# A nanobody against a replication protein A OB domain

The target was an OB domain-containing replication protein A from unclassified Candidatus Micrarchaeota, and the sequence used may cover only one domain of it. The site lay mostly on β-strands, where aliphatic and aromatic side chains sat among polar and basic ones.

Target sequence: MKICELKPGMNCELVGEVVEASETRTIITKYGKKLKVRNIQIKDDSGSVAVTLWEDETTIPDSGANRQLEIKNGYVREYQGKISVSSGRGGTISLL

Starting nanobody (VHH, 121 residues): EVQLVESGGGVVQPGGSLRLSCAASGFTVRDYLMSWVRQAPGKGPEWVSYIKARTGRTRYADSVKGRFTISRDNSKNTLYLQMNSLRPEDTALYYCAKPMEIDGRTYWELSSQGTLVTVSS

Backbone model:
Amino acid sequence: MKICELKPGMNCELVGEVVEASETRTIITKYGKKLKVRNIQIKDDSGSVAVTLWEDETTIPDSGANRQLEIKNGYVREYQGKISVSSGRGGTISLL
Amino acid sequence: EVQLVESGGGVVQPGGSLRLSCAASGFTVRDYLMSWVRQAPGKGPEWVSYIKARTGRTRYADSVKGRFTISRDNSKNTLYLQMNSLRPEDTALYYCAKPMEIDGRTYWELSSQGTLVTVSS
Repeated sequence: MKICELKPGMNCELVGEVVEASETRTIITKYGKKLKVRNIQIKDDSGSVAVTLWEDETTIPDSGANRQLEIKNGYVREYQGKISVSSGRGGTISLL
Repeated sequence: EVQLVESGGGVVQPGGSLRLSCAASGFTVRDYLMSWVRQAPGKGPEWVSYIKARTGRTRYADSVKGRFTISRDNSKNTLYLQMNSLRPEDTALYYCAKPMEIDGRTYWELSSQGTLVTVSS
């Protein structure tokens, strides 16, 4: 599907070009769990969207020359009018 | 750019004292609930203490109550942890932490460095 079709609360399947990637950050939850997180932007011919990478996913943008990223079984969230995508249950994020 | 730089760690004998500092730039420490977090070798992170933004109210983990004091100096934009009556189990890498929002949830970002405290006889 296209980025312009995303709506909060849906599952999604996307292919997009990585156009921005922040540095990986180490964070903790309120219960003391330590996590790696990284924010990126991907685009297709319909728009762009933020993608949140967790744990082992954070290394994906560094692992090759290919800038095309595929999300299977992604999940769409909204916060303060901005949407973002992350892997859902059983979801995968990989370079094509 | 937000930066947190810890200092003041070192090696100390049981019963000793250390004062940790966390110099902040890119934001005003007084505006946030600031925290100290530690991670002992082979263990997960542990919340040590926090200080609330507006009230300045402080809270402590049971394991450090009465021995540790969190404070801040707004003129220096710096967070402190005074550690007294140190015990071997206080040995850990200590981080200051600033709250952040990711996808509508609050998390706490740790600096990459931390400051090491070793308590040994």

Residues are numbered sequentially along each chain, not by an antibody scheme. All structures and binding effects here were computed and would need confirming by experiment.

At the start, binder W108 and L110 made backbone hydrogen bonds with target I28 and T26, respectively. The binder's third hypervariable loop, CDR3, reached across target I27 and W54 toward T52 and Y79, while its framework met target I28 and K34. Each round mutated the best design so far, called the reference, and was compared with it.

## Beside target R25

Round 1 tested E109L, and predicted affinity went up. Binder E109, near the end of CDR3, had formed a salt bridge with target R25, whereas leucine packed against that arginine. Binder V2 also gained a backbone hydrogen bond to target R25, and binder L110 came against target K34.

Arginine offers a hydrocarbon stem as well as a charge, and an exposed salt bridge competes with water, which may explain why the exchange paid. E109L was carried forward.

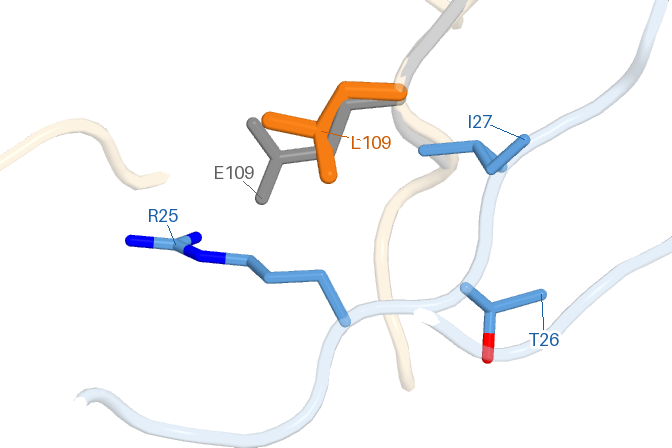
E109L beside target R25, T26 and I27, with the old side chain in gray, the new one in orange and target residues in blue. Only one of the repeated predictions is pictured each time, with dashes for its possible hydrogen bonds; some don't hold up in repeat predictions, and the text doesn't count them.

## The surface of target I27, T29 and W54

In round 2, Y107S was expected to weaken binding greatly. Binder Y107, in CDR3, had rested on target I27, T29 and W54, and with serine the complex could not be modelled reliably. Serine keeps a hydroxyl but has no ring, so it probably could not cover this largely nonpolar patch. The reference stood.

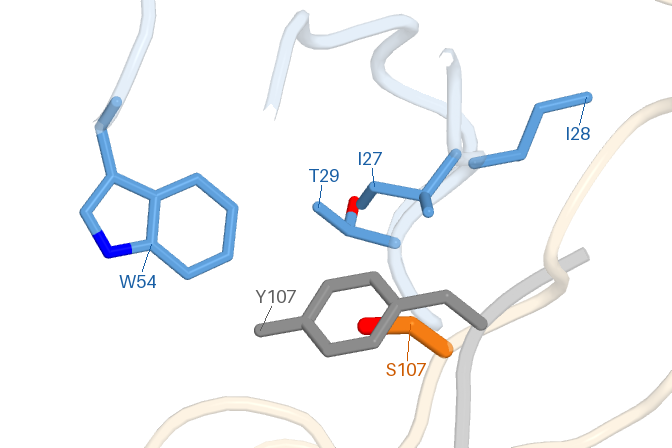
Y107S with target I27, I28, T29 and W54.

With Y107L in place in round 3, predicted binding was far weaker than for the reference. Again no dependable binding geometry emerged, so there were no new contacts to inspect. Leucine is hydrophobic but shorter than tyrosine and not flat, suggesting that the patch needed shape and reach as well as hydrophobicity. Y107 was retained.

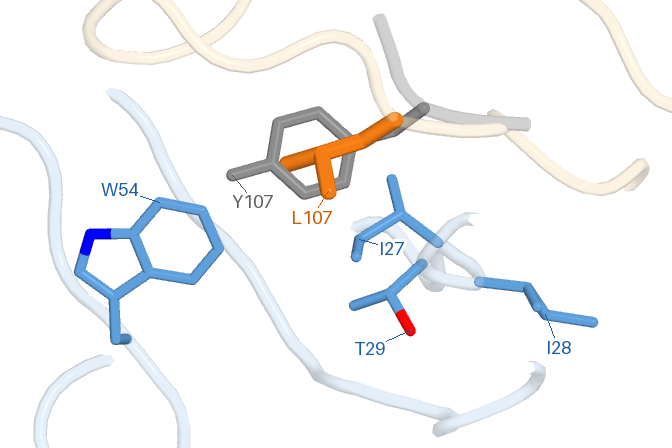
Y107L with target I27, I28, T29 and W54.

## CDR3 between target W54 and Y79

Under E101I and I102V, in round 4, modelled affinity rose. Binder E101 had only grazed target Y79 in the reference, and isoleucine settled against the ring. At binder position 102, the smaller valine kept target W54 but lost target V37. Elsewhere, binder P45 gained packing with target G32, and binder D103 with target T52 and R77.

A nonpolar partner for the tyrosine ring may have helped, as may a resettling of the loop, but neither mutation was tested alone. Both entered the reference.

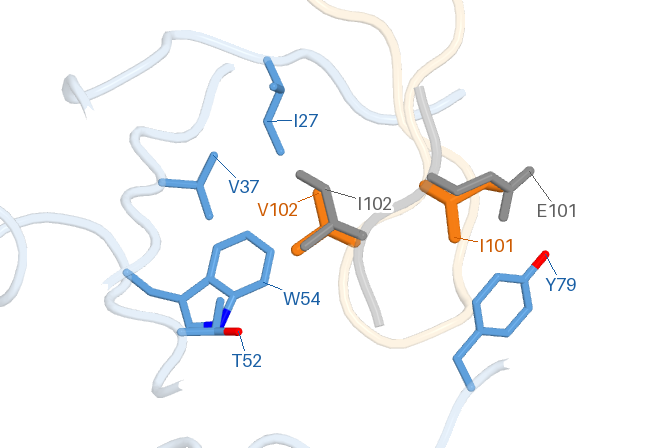
E101I and I102V among target I27, V37, T52, W54 and Y79.

In the round 5 variant, carrying L33E and V102Q, predicted recognition of the target improved over the reference. Binder position 33, in the first hypervariable loop, made no lasting target contact before or after. Binder V102 had touched only target W54, whereas glutamine lay against target V37, T52 and W54 and hydrogen-bonded to N39 and T52. Packing was lost between binder D103 and target R77, and between binder Y107 and target L35.

Glutamine's nonpolar stem and amide tip seemed well matched to this mixed surface, although an indirect contribution from L33E could not be excluded. Both mutations were kept.

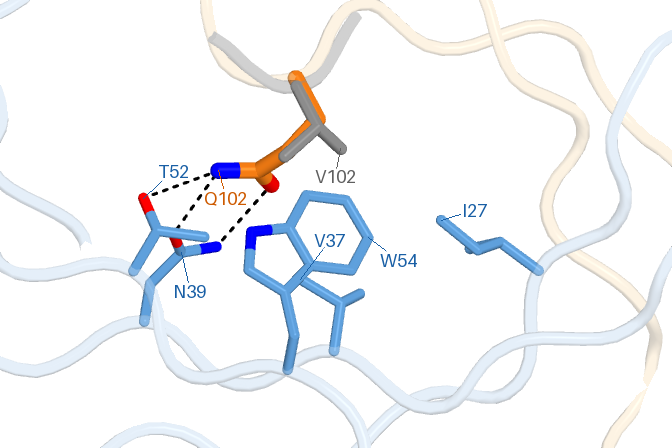
V102Q among target I27, V37, N39, T52 and W54.

Q102I and Y107M, placed in the reference in round 6, shifted computed binding sharply for the worse. Isoleucine retained target V37 and W54 but could not hydrogen-bond to N39 or T52. Methionine retained target I27 and W54 but lost T29. Binder D103 also gave up its hydrogen bonds to target T52 and S84, bonding instead to W54 and packing against W54 and R77.

The disrupted polar network and the smaller footprint at binder position 107 could both have contributed. Neither mutation was adopted.

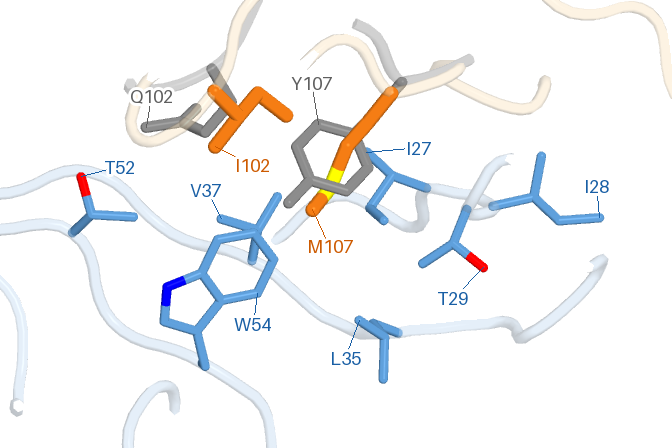
Q102I and Y107M near target I27, T29, V37, T52 and W54.

Round 7 tested D103Y with Y107E, and predicted affinity fell steeply. Binder D103 had hydrogen-bonded to target T52 and S84, while binder Y107 had covered target I27, T29 and W54. The variant could not be placed on the target with confidence. A bulky ring in a small polar site and a charge on a nonpolar patch were both plausible causes, and the reference was unchanged.

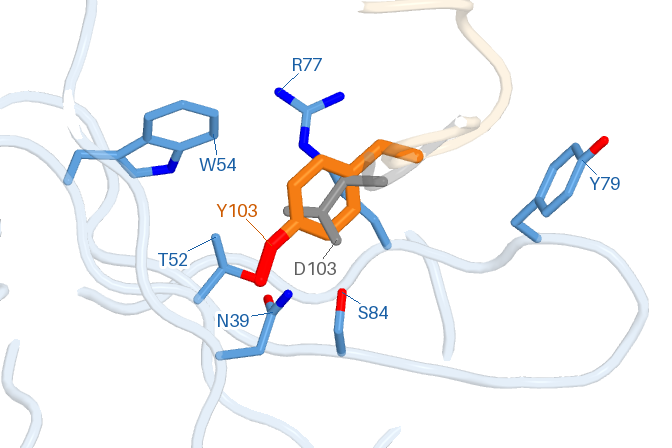
D103Y near target N39, T52, W54, R77, Y79 and S84.

## Target Y79, the paired strand and their neighbors

In round 8, I101D and L110I were expected to leave binding about as it was. Aspartate only brushed target Y79, where binder I101 had packed. Binder I110 preserved leucine's backbone hydrogen bond with target T26 and its contacts with T26, I28 and K34. The binder's own V37 gained contact with target I28.

Exchanging one aliphatic isomer for another was a conservative step, and close packing on target Y79 seemed dispensable, though opposing effects might have cancelled. The reference kept I101 and L110.

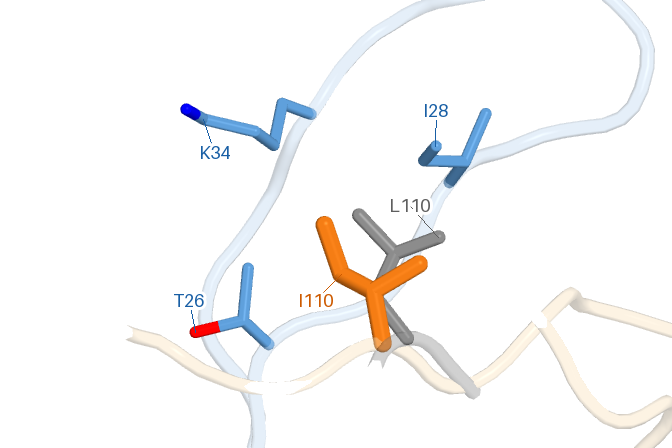
L110I beside target T26, I28 and K34.

With I101E and Q102L in place in round 9, modelled binding was much weaker than for the reference. Glutamate still lay against target Y79. Leucine, however, touched only target W54, losing glutamine's packing with target V37 and T52 and its hydrogen bonds to N39 and T52.

Since an acid at binder position 101 had been tolerated in round 8, loss of the amide was the likelier explanation, although the pair did not isolate it. Both mutations were set aside.

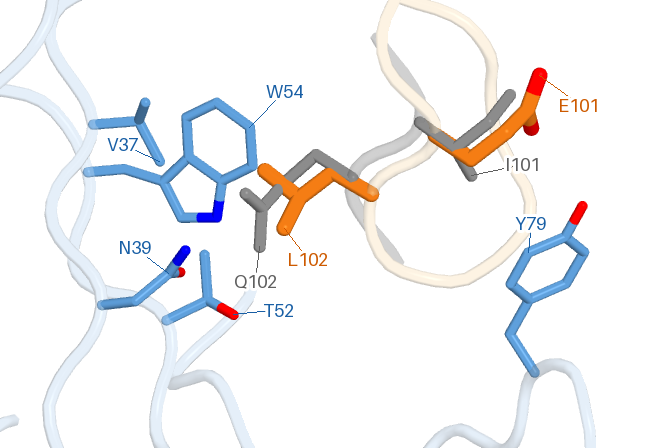
I101E and Q102L with target V37, N39, T52, W54 and Y79.

Under M100D, in round 10, predicted affinity dropped a long way. Binder M100, early in CDR3, had made only glancing contact with target I27, and the variant gave no trustworthy bound structure. So light a contact did not explain the loss. Methionine may have supported the loop's shape in a way that a short, charged side chain could not. M100 stayed.

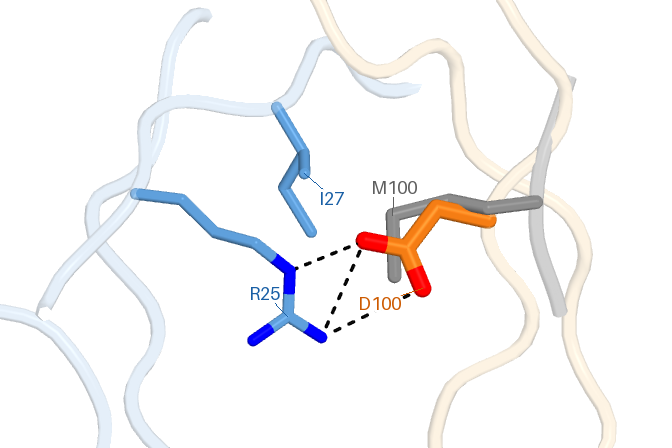
M100D near target R25 and I27.

## CDR3 from target S84 across to I27

In the D103T variant of round 11, computed recognition of the target was far poorer than in the reference. Threonine still packed against target T52, but the aspartate's hydrogen bonds to T52 and S84 disappeared. Binder Y107 gained contact with target L35.

This single mutation showed the importance of binder position 103 in the models. A carboxylate can accept hydrogen bonds from neighboring hydroxyls, a role that threonine apparently could not fill here. D103 was kept.

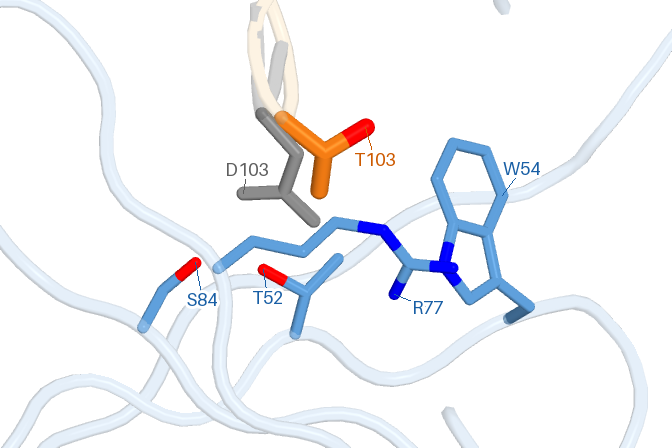
D103T with target T52, W54, R77 and S84.

Y107M, placed alone in the reference in round 12, shifted predicted binding unfavorably. Methionine held on to target I27 and W54 but lost tyrosine's contact with T29, while binder V37 picked up target I28.

The penalty was milder than those for serine and leucine, though they had been tested in an earlier reference. A long, flexible nonpolar chain perhaps imitated part of the ring's surface better than a short or branched one. Tyrosine remained in place.

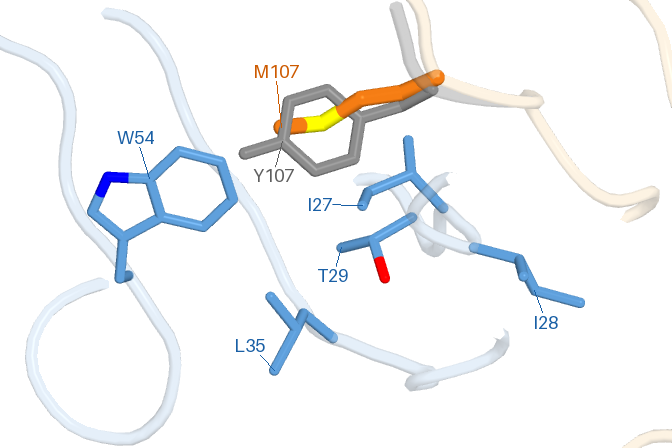
Y107M with target I27, I28, T29, L35 and W54.

Round 13 tested G104L, and modelled affinity went down. Binder G104, in the middle of CDR3, had scarcely reached target Y79, whereas leucine packed against both R77 and Y79. Neighboring binder D103, however, lost its hydrogen bond to target S84 and gained a bond and packing with W54. In the binder framework, V37 gained contact with target I28 while P45 lost it.

Added packing thus did not guarantee a better prediction. Glycine may have allowed the backbone turn that positioned the aspartate, and it was retained.

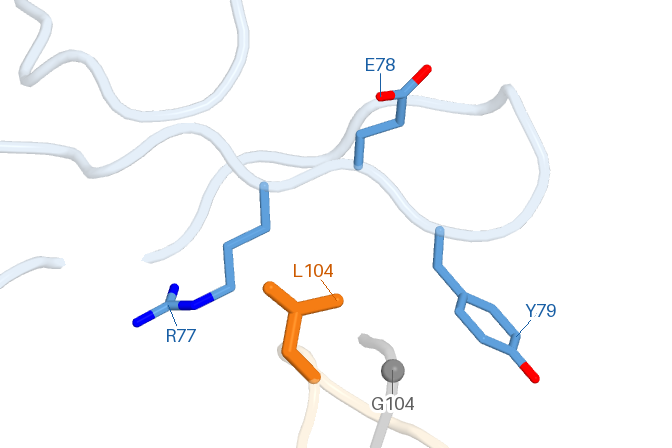
G104L beside target R77, E78 and Y79.

## Along the length of CDR3

In round 14, Y107M with L110Q was expected to weaken binding severely. Methionine again kept target I27 and W54 but missed T29. Binder Q110 preserved the backbone hydrogen bond with target T26 and the packing with T26 and I28, but lost K34. Binder P45 also came away from target I28 and K34.

The loss exceeded that of Y107M alone, suggesting that a nonpolar side chain at binder position 110 helped seat the nearby framework. Neither mutation was carried forward.

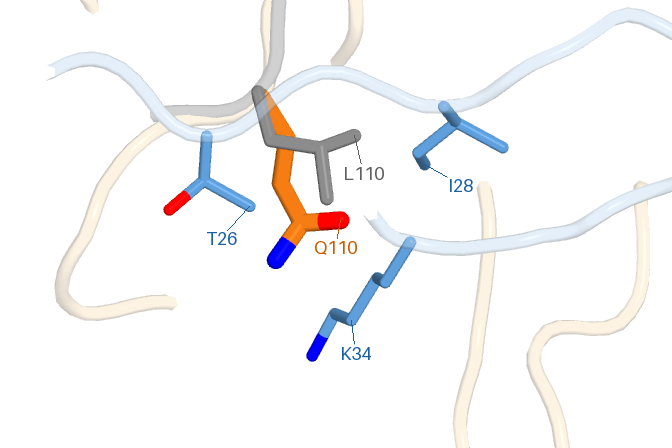
L110Q beside target T26, I28 and K34.

With I101P and Q102I in place in round 15, predicted binding was weaker than for the reference. Proline maintained the contact with target Y79. Isoleucine kept target V37 and W54 but lost the packing with T52 and the hydrogen bonds to N39 and T52. Binder D103 gained contact with target R77, and binder Y107 with target L35.

The result again fitted a preference for glutamine at binder position 102, although proline's effect on the backbone could not be separated out. The reference held.

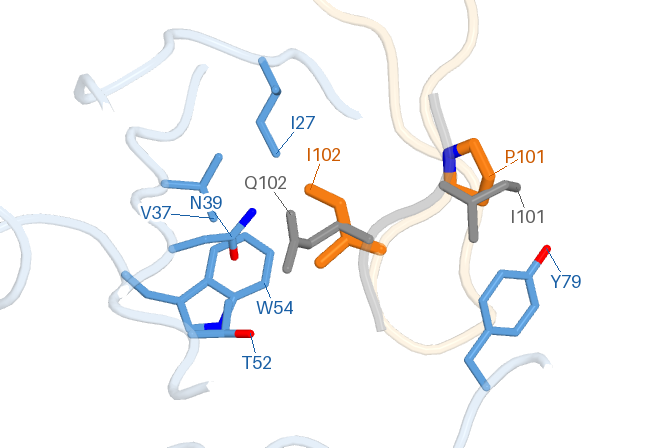
I101P and Q102I among target I27, V37, N39, T52, W54 and Y79.

Under G104A and Y107E, in round 16, computed affinity declined sharply. Binder G104 had skimmed target Y79, and binder Y107 had lain across target I27, T29 and W54, but no reliable arrangement was found for the variant. Placing a carboxylate on that patch was a likely liability, and alanine may also have restricted the turn. Neither change was kept.

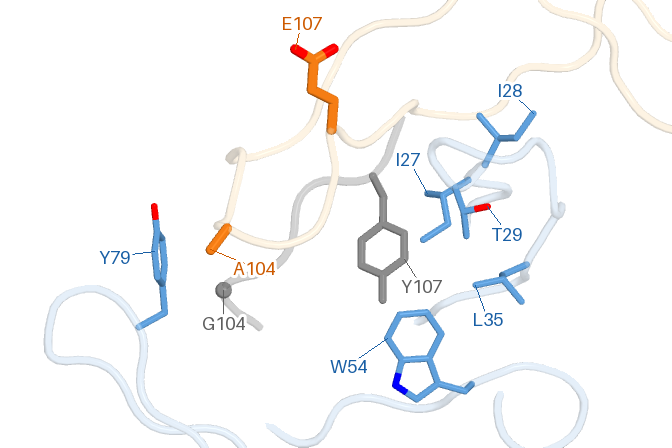
G104A and Y107E, laid onto the reference's pose, with target I27, I28, T29, L35, W54 and Y79.

## The whole interface

The best design of the series was the round 5 variant, which differed from the start by L33E, E101I, I102Q and E109L. Its predicted binding was far better than that of the starting nanobody. The interface was modelled with moderate confidence, and it left binder E1 close to the like-charged target E23.

Final sequence: EVQLVESGGGVVQPGGSLRLSCAASGFTVRDYEMSWVRQAPGKGPEWVSYIKARTGRTRYADSVKGRFTISRDNSKNTLYLQMNSLRPEDTALYYCAKPMIQDGRTYWLLSSQGTLVTVSS

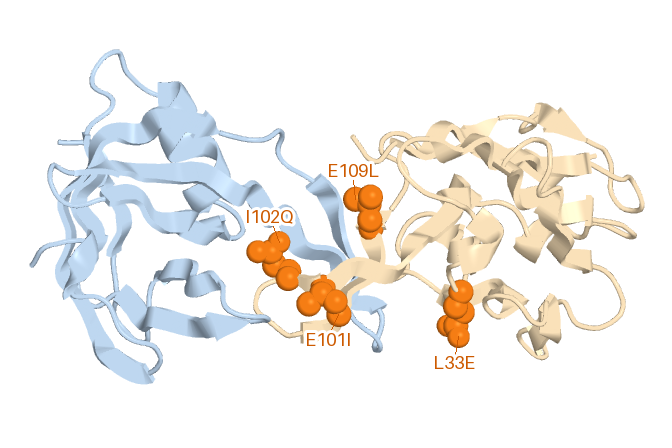
The final complex, with the target in pale blue, the binder in pale orange and side chains that differ from the start as orange spheres.

The predictions favored a binder that paired the backbone of its W108 and L110 with target I28 and T26, supported by framework Q39, P45 and W47. The clearest side-chain preferences in the binder were tyrosine at 107, covering target I27, T29 and W54, and aspartate at 103, bonding to target T52 and S84. Glutamine at binder position 102, reaching target N39 and T52, also appeared favored, though it was only ever changed alongside another residue.

Elsewhere in the binder, the models preferred leucine over glutamate at 109, an aliphatic residue at 110, methionine at 100 and glycine at 104, while position 101 seemed more permissive. They argued against replacing the ring at 107, putting aspartate at 100, adding bulk at 104, or giving up the hydrogen bonds made by positions 102 and 103.